# Nanobody edits against a DUF1508 domain-containing protein

The nanobody covers a patch of strands and loops on its target, a DUF1508 domain-containing protein, where aromatic side chains lie among acidic and polar ones. None of these binders has been made or tested, and all structures and binding effects are predictions.

Target sequence: MINTDDTLRCTQGNDFYTEGKIYKVGRIVNNKHFQILTDNNTDHWYATLDDKGIYVSFDSEVADTKRACFEKINELSNDC

Starting nanobody: QVQLVETGGGLVQAGGSLRLSCVASGGTFELSAMGWFRQAPGKERDFVAGIGPGGRSAYYQDSVKGRFTISRDNAKNTVYLQMNSLKPEDTAVYYCKAEYIDLSIGNYFGDVWGRGTLVTVSS

The two are predicted to dock like this:
Amino acid sequence: MINTDDTLRCTQGNDFYTEGKIYKVGRIVNNKHFQILTDNNTDHWYATLDDKGIYVSFDSEVADTKRACFEKINELSNDC
Amino acid sequence: QVQLVETGGGLVQAGGSLRLSCVASGGTFELSAMGWFRQAPGKERDFVAGIGPGGRSAYYQDSVKGRFTISRDNAKNTVYLQMNSLKPEDTAVYYCKAEYIDLSIGNYFGDVWGRGTLVTVSS
Repeated sequence: MINTDDTLRCTQGNDFYTEGKIYKVGRIVNNKHFQILTDNNTDHWYATLDDKGIYVSFDSEVADTKRACFEKINELSNDC
Repeated sequence: QVQLVETGGGLVQAGGSLRLSCVASGGTFELSAMGWFRQAPGKERDFVAGIGPGGRSAYYQDSVKGRFTISRDNAKNTVYLQMNSLKPEDTAVYYCKAEYIDLSIGNYFGDVWGRGTLVTVSS
């Protein structure tokens, strides 16, 4: 379960999220979709939680090559 | 249904500027990531710029960095592409794209494309 203000570790980065850094969960849209805030909490993208893990994609034609991946802190990593 | 309409294309001399607009109707614009793509004659459609739903995270193809700026106004359901220092190689049809979460079916991301607007940069 993901809640606002939870913290996530980036396990695969993109232009907006850096691998190894910690990011905060923003607004919860539903049980599968929520905001992950960017550096300094200045912006956000929408993440998906499903059987592939926690990830952000923002360009469907290149989604797999531009995807950022995350894991909850204090839990084992999911594959992303 | 969600529709995207691009405007602002036209003929401009090299070194000039144009501002493209893309107005969305229907759907939930504020949940969408937005992007601009372009297709030159005889070439595949290429990514130009994208912007996150929050409006401050922008992403650019290397060839346009420093010359093009993407922005959005969620109150007007509009995304913009400011194109400066235009070059003949920027000549293309420019397409607006929306990528959004369809809350009615859970975790589905939908893709919507505009019809395009022609930009011609003469030397």

Residues are numbered sequentially along each chain, not by an antibody scheme. Each candidate is made from and compared with the parent, the best design so far. The starting nanobody has no reliably modelled position on the target.

Candidate 1. G106K replaces a CDR3 glycine whose contacts are unknown, since the starting pose is uncertain. The variant is predicted to bind better and becomes the parent. K106 makes no consistent contact with the target, so any benefit is probably indirect, perhaps through a less flexible loop.

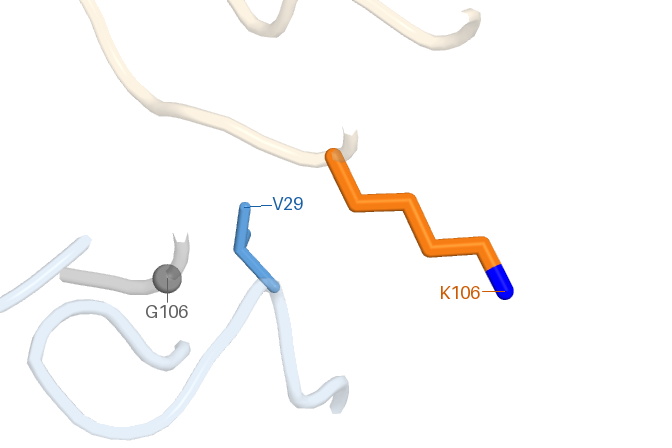
G106K near target V29, with the old binder overlaid on the new pose, the old residue gray, the new one orange and the target blue. In every panel, a dashed line is a polar contact in that particular model; the discussion ignores those that don't recur across predictions.

Candidate 2. F109L changes a CDR3 phenylalanine that has no stable target contact. Relative to the parent, it makes a poorer predicted binder. L109 does not engage the target either, while binder S57 loses its hydrogen bond to the backbone of target D43. The contacts do not explain this distant effect.

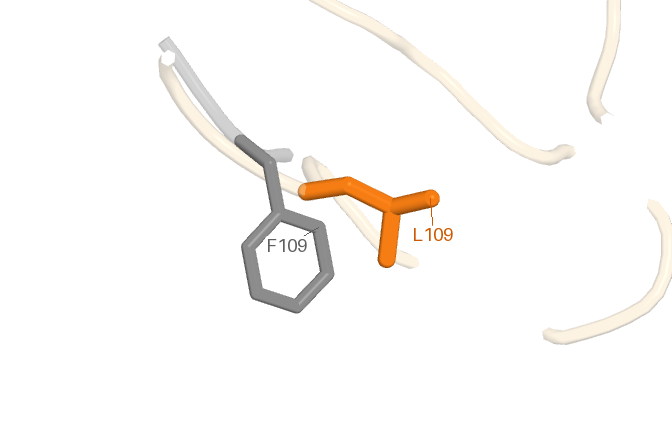
F109L, with no target residue near enough to draw.

Candidate 3. S57T alters a CDR2 serine that lies against target F16, D43 and W45 and hydrogen-bonds to D43. The computed effect on binding is neutral, and the parent stays. T57 keeps the packing and bonds to both D43 and W45, but binder P53 comes off D43, so gain and loss may cancel.

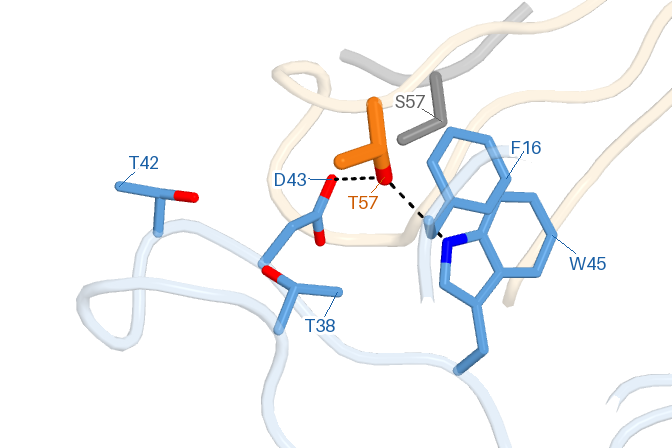
S57T among target F16, T38, T42, D43 and W45.

Candidate 4. A33P replaces a CDR1 alanine resting on target W45 and F58. The modelled interface binds worse. P33 touches the same two rings, while binder E99 loses its contact with F58. In this parent, proline seems to add nothing to offset that loss.

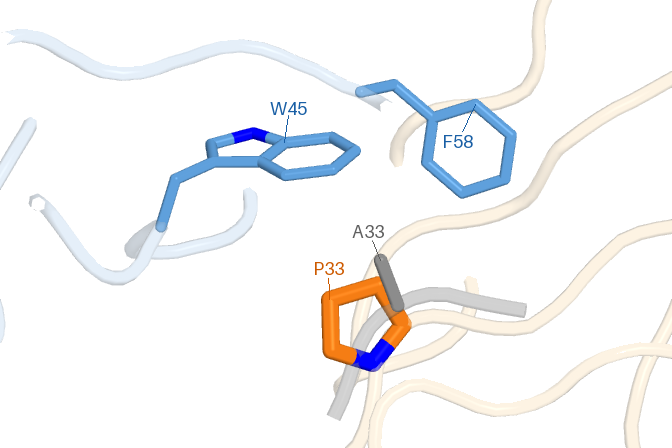
A33P beside target W45 and F58.

Candidate 5. Y108T shortens a CDR3 residue that only grazes target V29. The result is a far poorer predicted binder, with no dependable pose. So light a contact hardly accounts for this; the large side chain may instead support the loop's shape.

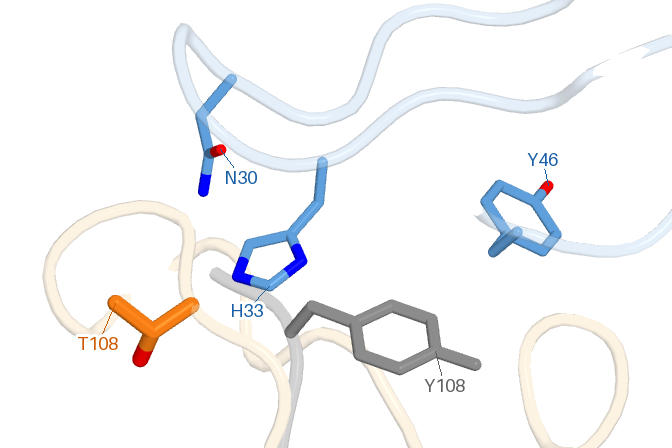
Y108T overlaid on the parent's pose, near target N30, H33 and Y46.

Candidate 6. S32G/P53A/S57T edits CDR1 and CDR2 together. Binder S32 has no lasting target contact, P53 leans on target D43, and S57 contacts target F16, D43 and W45. The predicted effect is an improvement, and all three edits pass into the parent.

G32 brushes target Y46. A53 packs against target H44 and uses its backbone to hydrogen-bond to D43 and to the H44 backbone. T57 bonds to D43 and W45 and packs on F16, T38 and D43. Binder E30 also gains a bond to Y46, and binder R56 and Y59 reach target D43 and K66 respectively. Replacing proline frees a backbone NH, which plausibly helps, but no single edit can be credited.

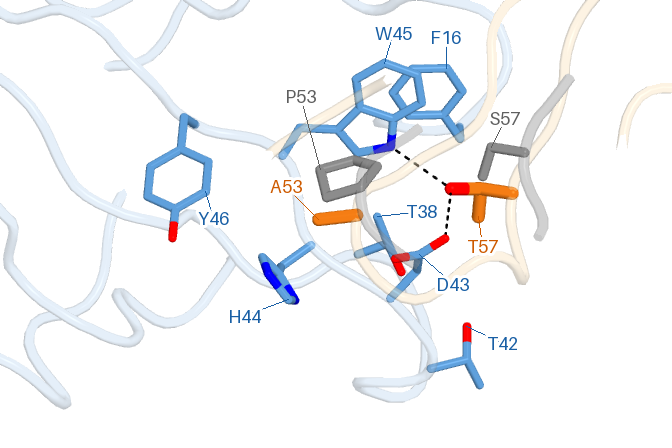
P53A and S57T near target F16, T38, D43, H44 and W45.

Candidate 7. G52Q/R56T/Y59E changes three CDR2 residues. G52 skims target D43, H44 and W45; R56 packs on target T42 and D43 and bonds to D43 through its backbone; Y59 lies against target D15, F16, W45 and K66. The variant is predicted to bind far worse.

The pose shifts: Q52 bonds to the target's H44 backbone, T56 has no regular contact, and E59 moves onto target W45, Y46 and F58. Binder A53 and T57 lose backbone bonds to H44 and D43 respectively. Disruption of this network is a likely cause, though the edits cannot be separated.

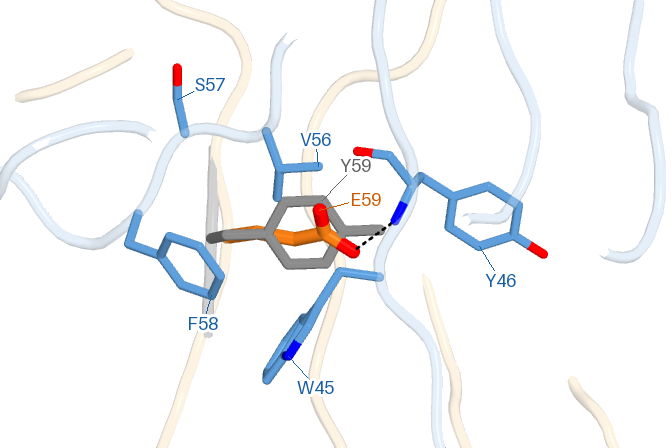
Y59E near target W45, Y46 and F58, with the old binder overlaid on the new pose.

Candidate 8. T57M replaces the threonine that packs on target F16, T38 and D43 and bonds to D43 and W45. It yields a poorer predicted binder than the parent. M57 keeps the packing and the backbone bond, but loses both side-chain hydrogen bonds, and binder Y59 leaves target K66. The missing hydroxyl probably matters most.

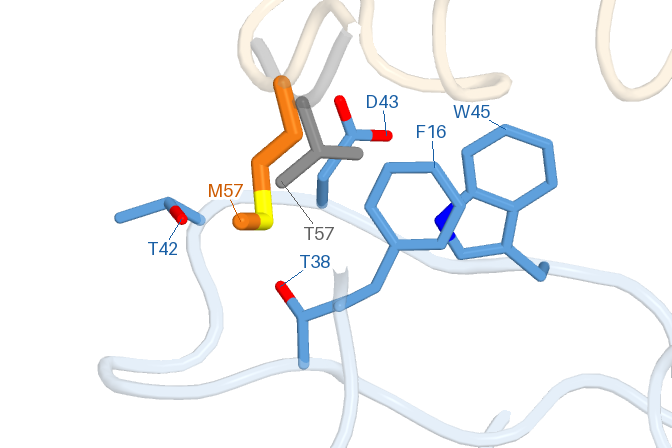
T57M among target F16, T38, D43 and W45.

Candidate 9. G52D puts an acid at the glycine that skims target D43, H44 and W45. The computed effect is a large reduction in binding. D52 packs on W45 but sits close to the like charge of D43. Binder A53 and R56 lose backbone bonds to H44 and D43 respectively, despite new CDR3 contacts with target N30, H33 and Y46. Crowding is a likely cause, with repulsion adding to it.

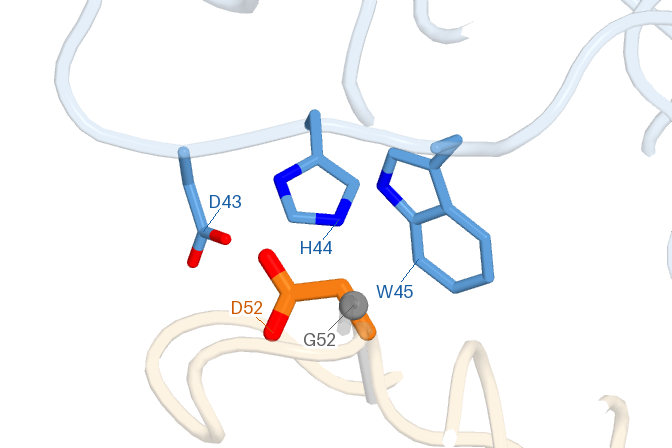
G52D beside target D43, H44 and W45.

Candidate 10. G52T places a small, uncharged side chain at the same lightly touching glycine. The modelled interface binds worse. T52 packs on target F16, D43 and W45 and bonds to D43, but binder T57 loses its bonds to D43 and A53 its backbone pairing with target H44. The new side chain appears to gain contacts at its neighbors' expense.

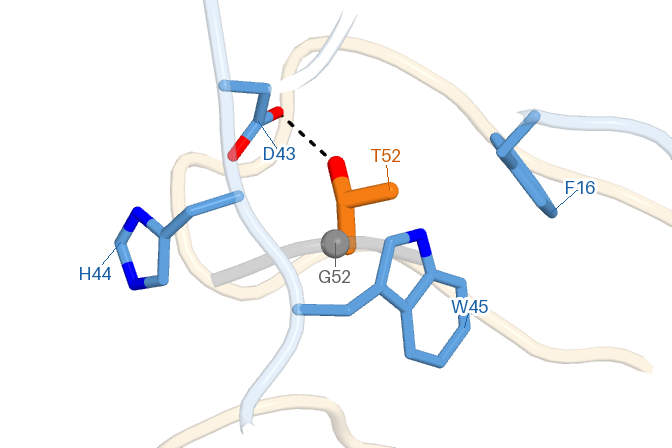
G52T among target F16, D43, H44 and W45.

Candidate 11. Y59F removes the hydroxyl from the CDR2 tyrosine lying against target D15, F16, W45 and K66. This gives an equivalent predicted binder, and the edit is not kept. F59 trades D15 for target F58 and retains the rest, suggesting that the ring does the useful work.

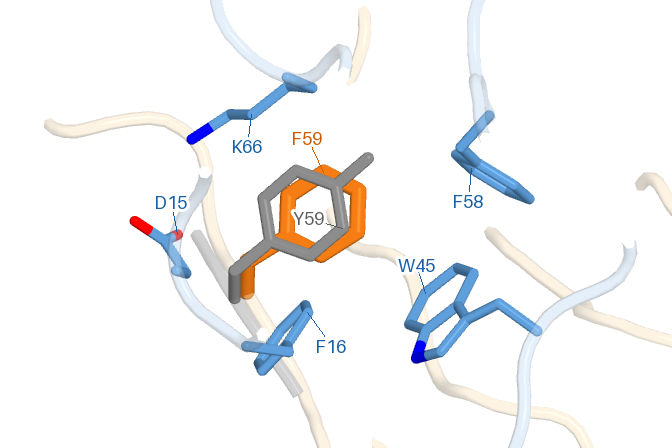
Y59F among target D15, F16, W45, F58 and K66.

Candidate 12. G52K brings a long, positive side chain to the glycine next to target D43, H44 and W45. The expected effect is a large reduction in binding, and no reliable pose emerges. Since a charge opposite to that of D43 does not help, lack of room is the simplest reading of all the edits here.

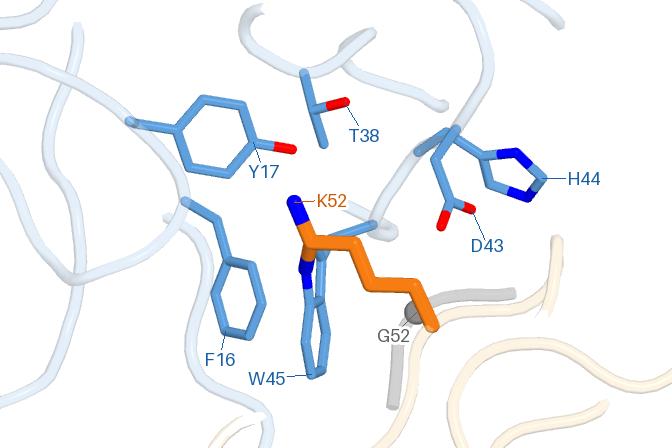
G52K with target F16, T38, D43, H44 and W45.

Candidate 13. A33L enlarges the alanine resting on target W45 and F58. The variant is predicted to bind far worse. L33 touches both rings, but binder K97 loses its packing on F58 and its bond to that residue's backbone. Leucine may be too bulky to let K97 approach.

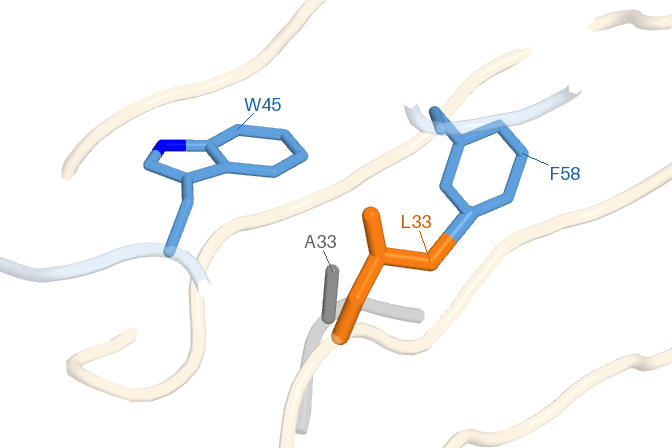
A33L beside target W45 and F58.

Candidate 14. M34V changes a CDR1 methionine in marginal contact with target F58. It makes an equivalent predicted binder, so the parent stands. V34 is just as marginal. Binder N107 and F109 gain contacts around target V29, N30 and H33, while binder E30, K97 and L103 each lose one, apparently an even exchange.

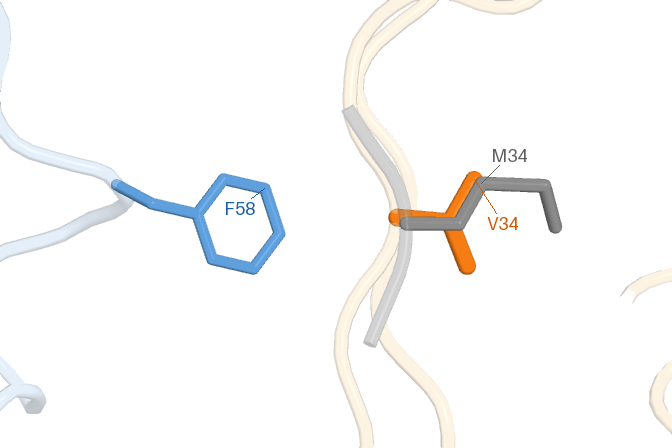
M34V near target F58.

Candidate 15. F109L is tried on the present parent, where F109 still has no stable target contact. The predicted effect is an improvement, and the edit is carried forward. L109 packs on target H33 and Y46, and the backbone of binder N107 bonds to target N30. Binder E30 loses its bond to Y46, and L103 leaves target R27 and V29. The contrast with candidate 2 suggests that the intervening triple edit lets leucine reach this aromatic patch.

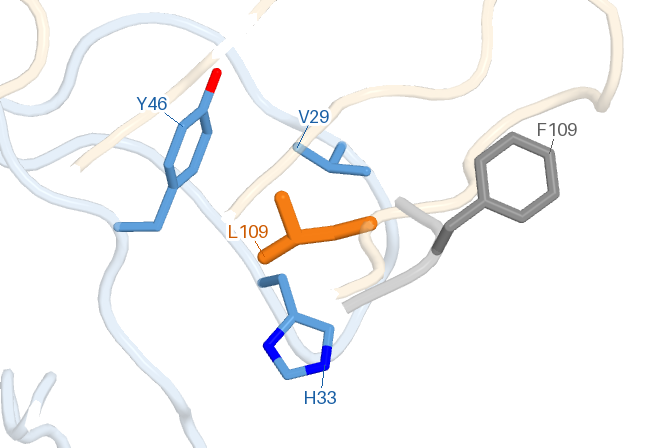
F109L near target V29, H33 and Y46, with the old binder overlaid on the new pose.

Candidate 16. A33P is also revisited, with A33 still resting on target W45 and F58. The modelled interface binds better, and this variant becomes the parent. P33 adds target Y46 to those two rings, while binder Y59 loses contact with target D59. Proline does not reach Y46 in candidate 4, so its value seems to depend on the edits adopted since, which include the adjacent S32G.

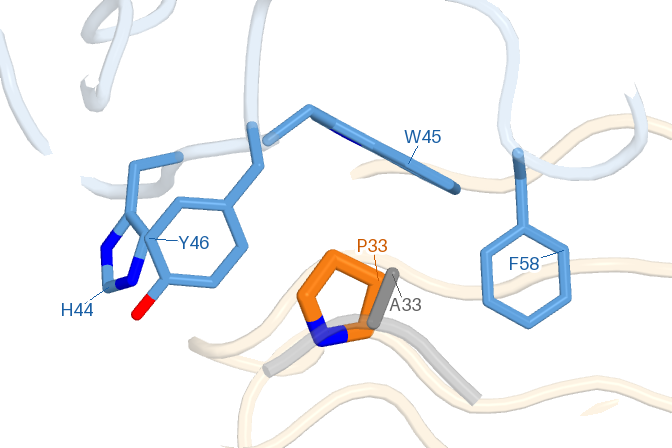
A33P with target H44, W45, Y46 and F58.

Candidate 17. Y108M replaces the tyrosine that grazes target V29. The result is an equivalent predicted binder and is not adopted. M108 lightly touches target V29 and N30. Set beside Y108T, on an earlier parent, this suggests that the position needs length or bulk more than a ring.

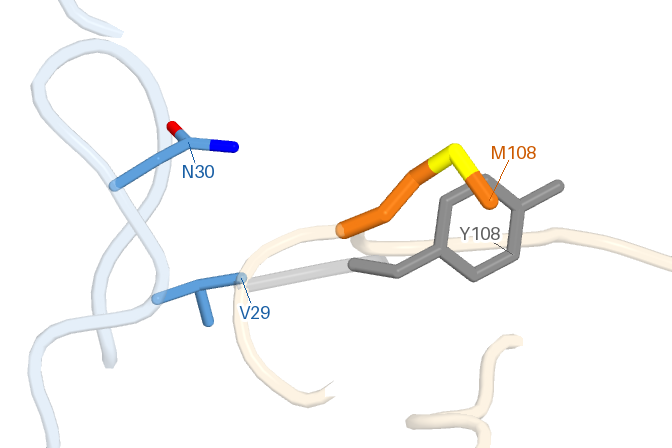
Y108M near target V29 and N30.

Candidate 18. A53V/G55R/A58G alters CDR2. A53 packs on target H44 and makes backbone bonds to D43 and H44, G55 bonds to D43 through its backbone, and A58 just touches target D15 and F16. The computed effect is a large reduction in binding.

The pose shifts, leaving V53 only brushing target T42 and D43, R55 against target F16, and G58 grazing target D59. Binder R56 loses its hold on T42 and its bond to D43, and P33 trades target F58 for H44. Larger residues may distort the turn around D43, but no one edit can be blamed.

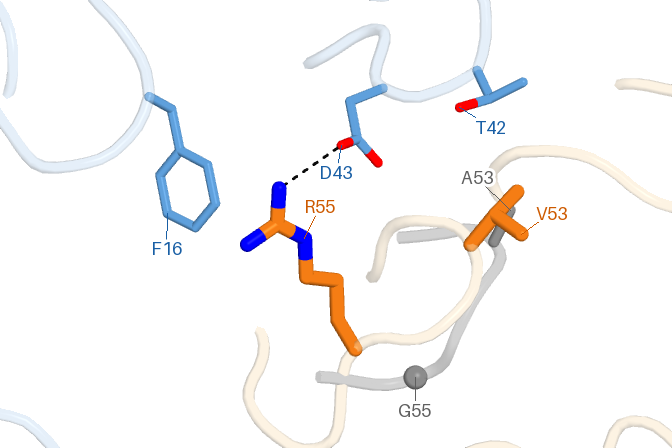
A53V and G55R near target F16, T42 and D43, with the old binder overlaid on the new pose.

The best design overall is candidate 16, carrying S32G/A33P/P53A/S57T/G106K/F109L. It has a confidently modelled interface and is predicted to bind far better than the starting nanobody.

Final nanobody: QVQLVETGGGLVQAGGSLRLSCVASGGTFELGPMGWFRQAPGKERDFVAGIGAGGRTAYYQDSVKGRFTISRDNAKNTVYLQMNSLKPEDTAVYYCKAEYIDLSIKNYLGDVWGRGTLVTVSS

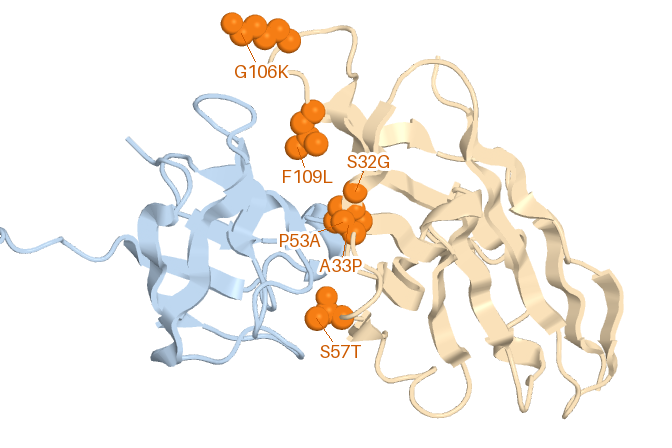
The final complex, with the target pale blue, the binder pale orange and side chains that differ from the start as orange spheres.

The predictions favor a binder that wraps target D43 in backbone hydrogen bonds, here from CDR2 residues 53 to 57, with A53 also pairing with target H44. That turn does best with glycine at 52, small residues at 53 to 55, and a short hydroxyl side chain at 57. An aromatic ring at binder 59 covers target F16 and W45.

The target's other favored contacts are largely nonpolar. Compact P33 meets target W45, Y46 and F58; binder F37, K97 and E99 also pack on F58; I101 covers target V29 and Y46; and L109 covers target H33 and Y46. Salt bridges join binder E30 to target R27 and binder K65 to target D15, though no edit tests them directly. Lysine at binder 106 and a large residue at 108 seem to help indirectly.

The predictions disfavor every side chain tried at binder 52, leucine at 33, methionine at 57 and threonine at 108. P33 and L109 are favored only once other edits are in place, so an edit rejected on one parent can be worth retrying on another.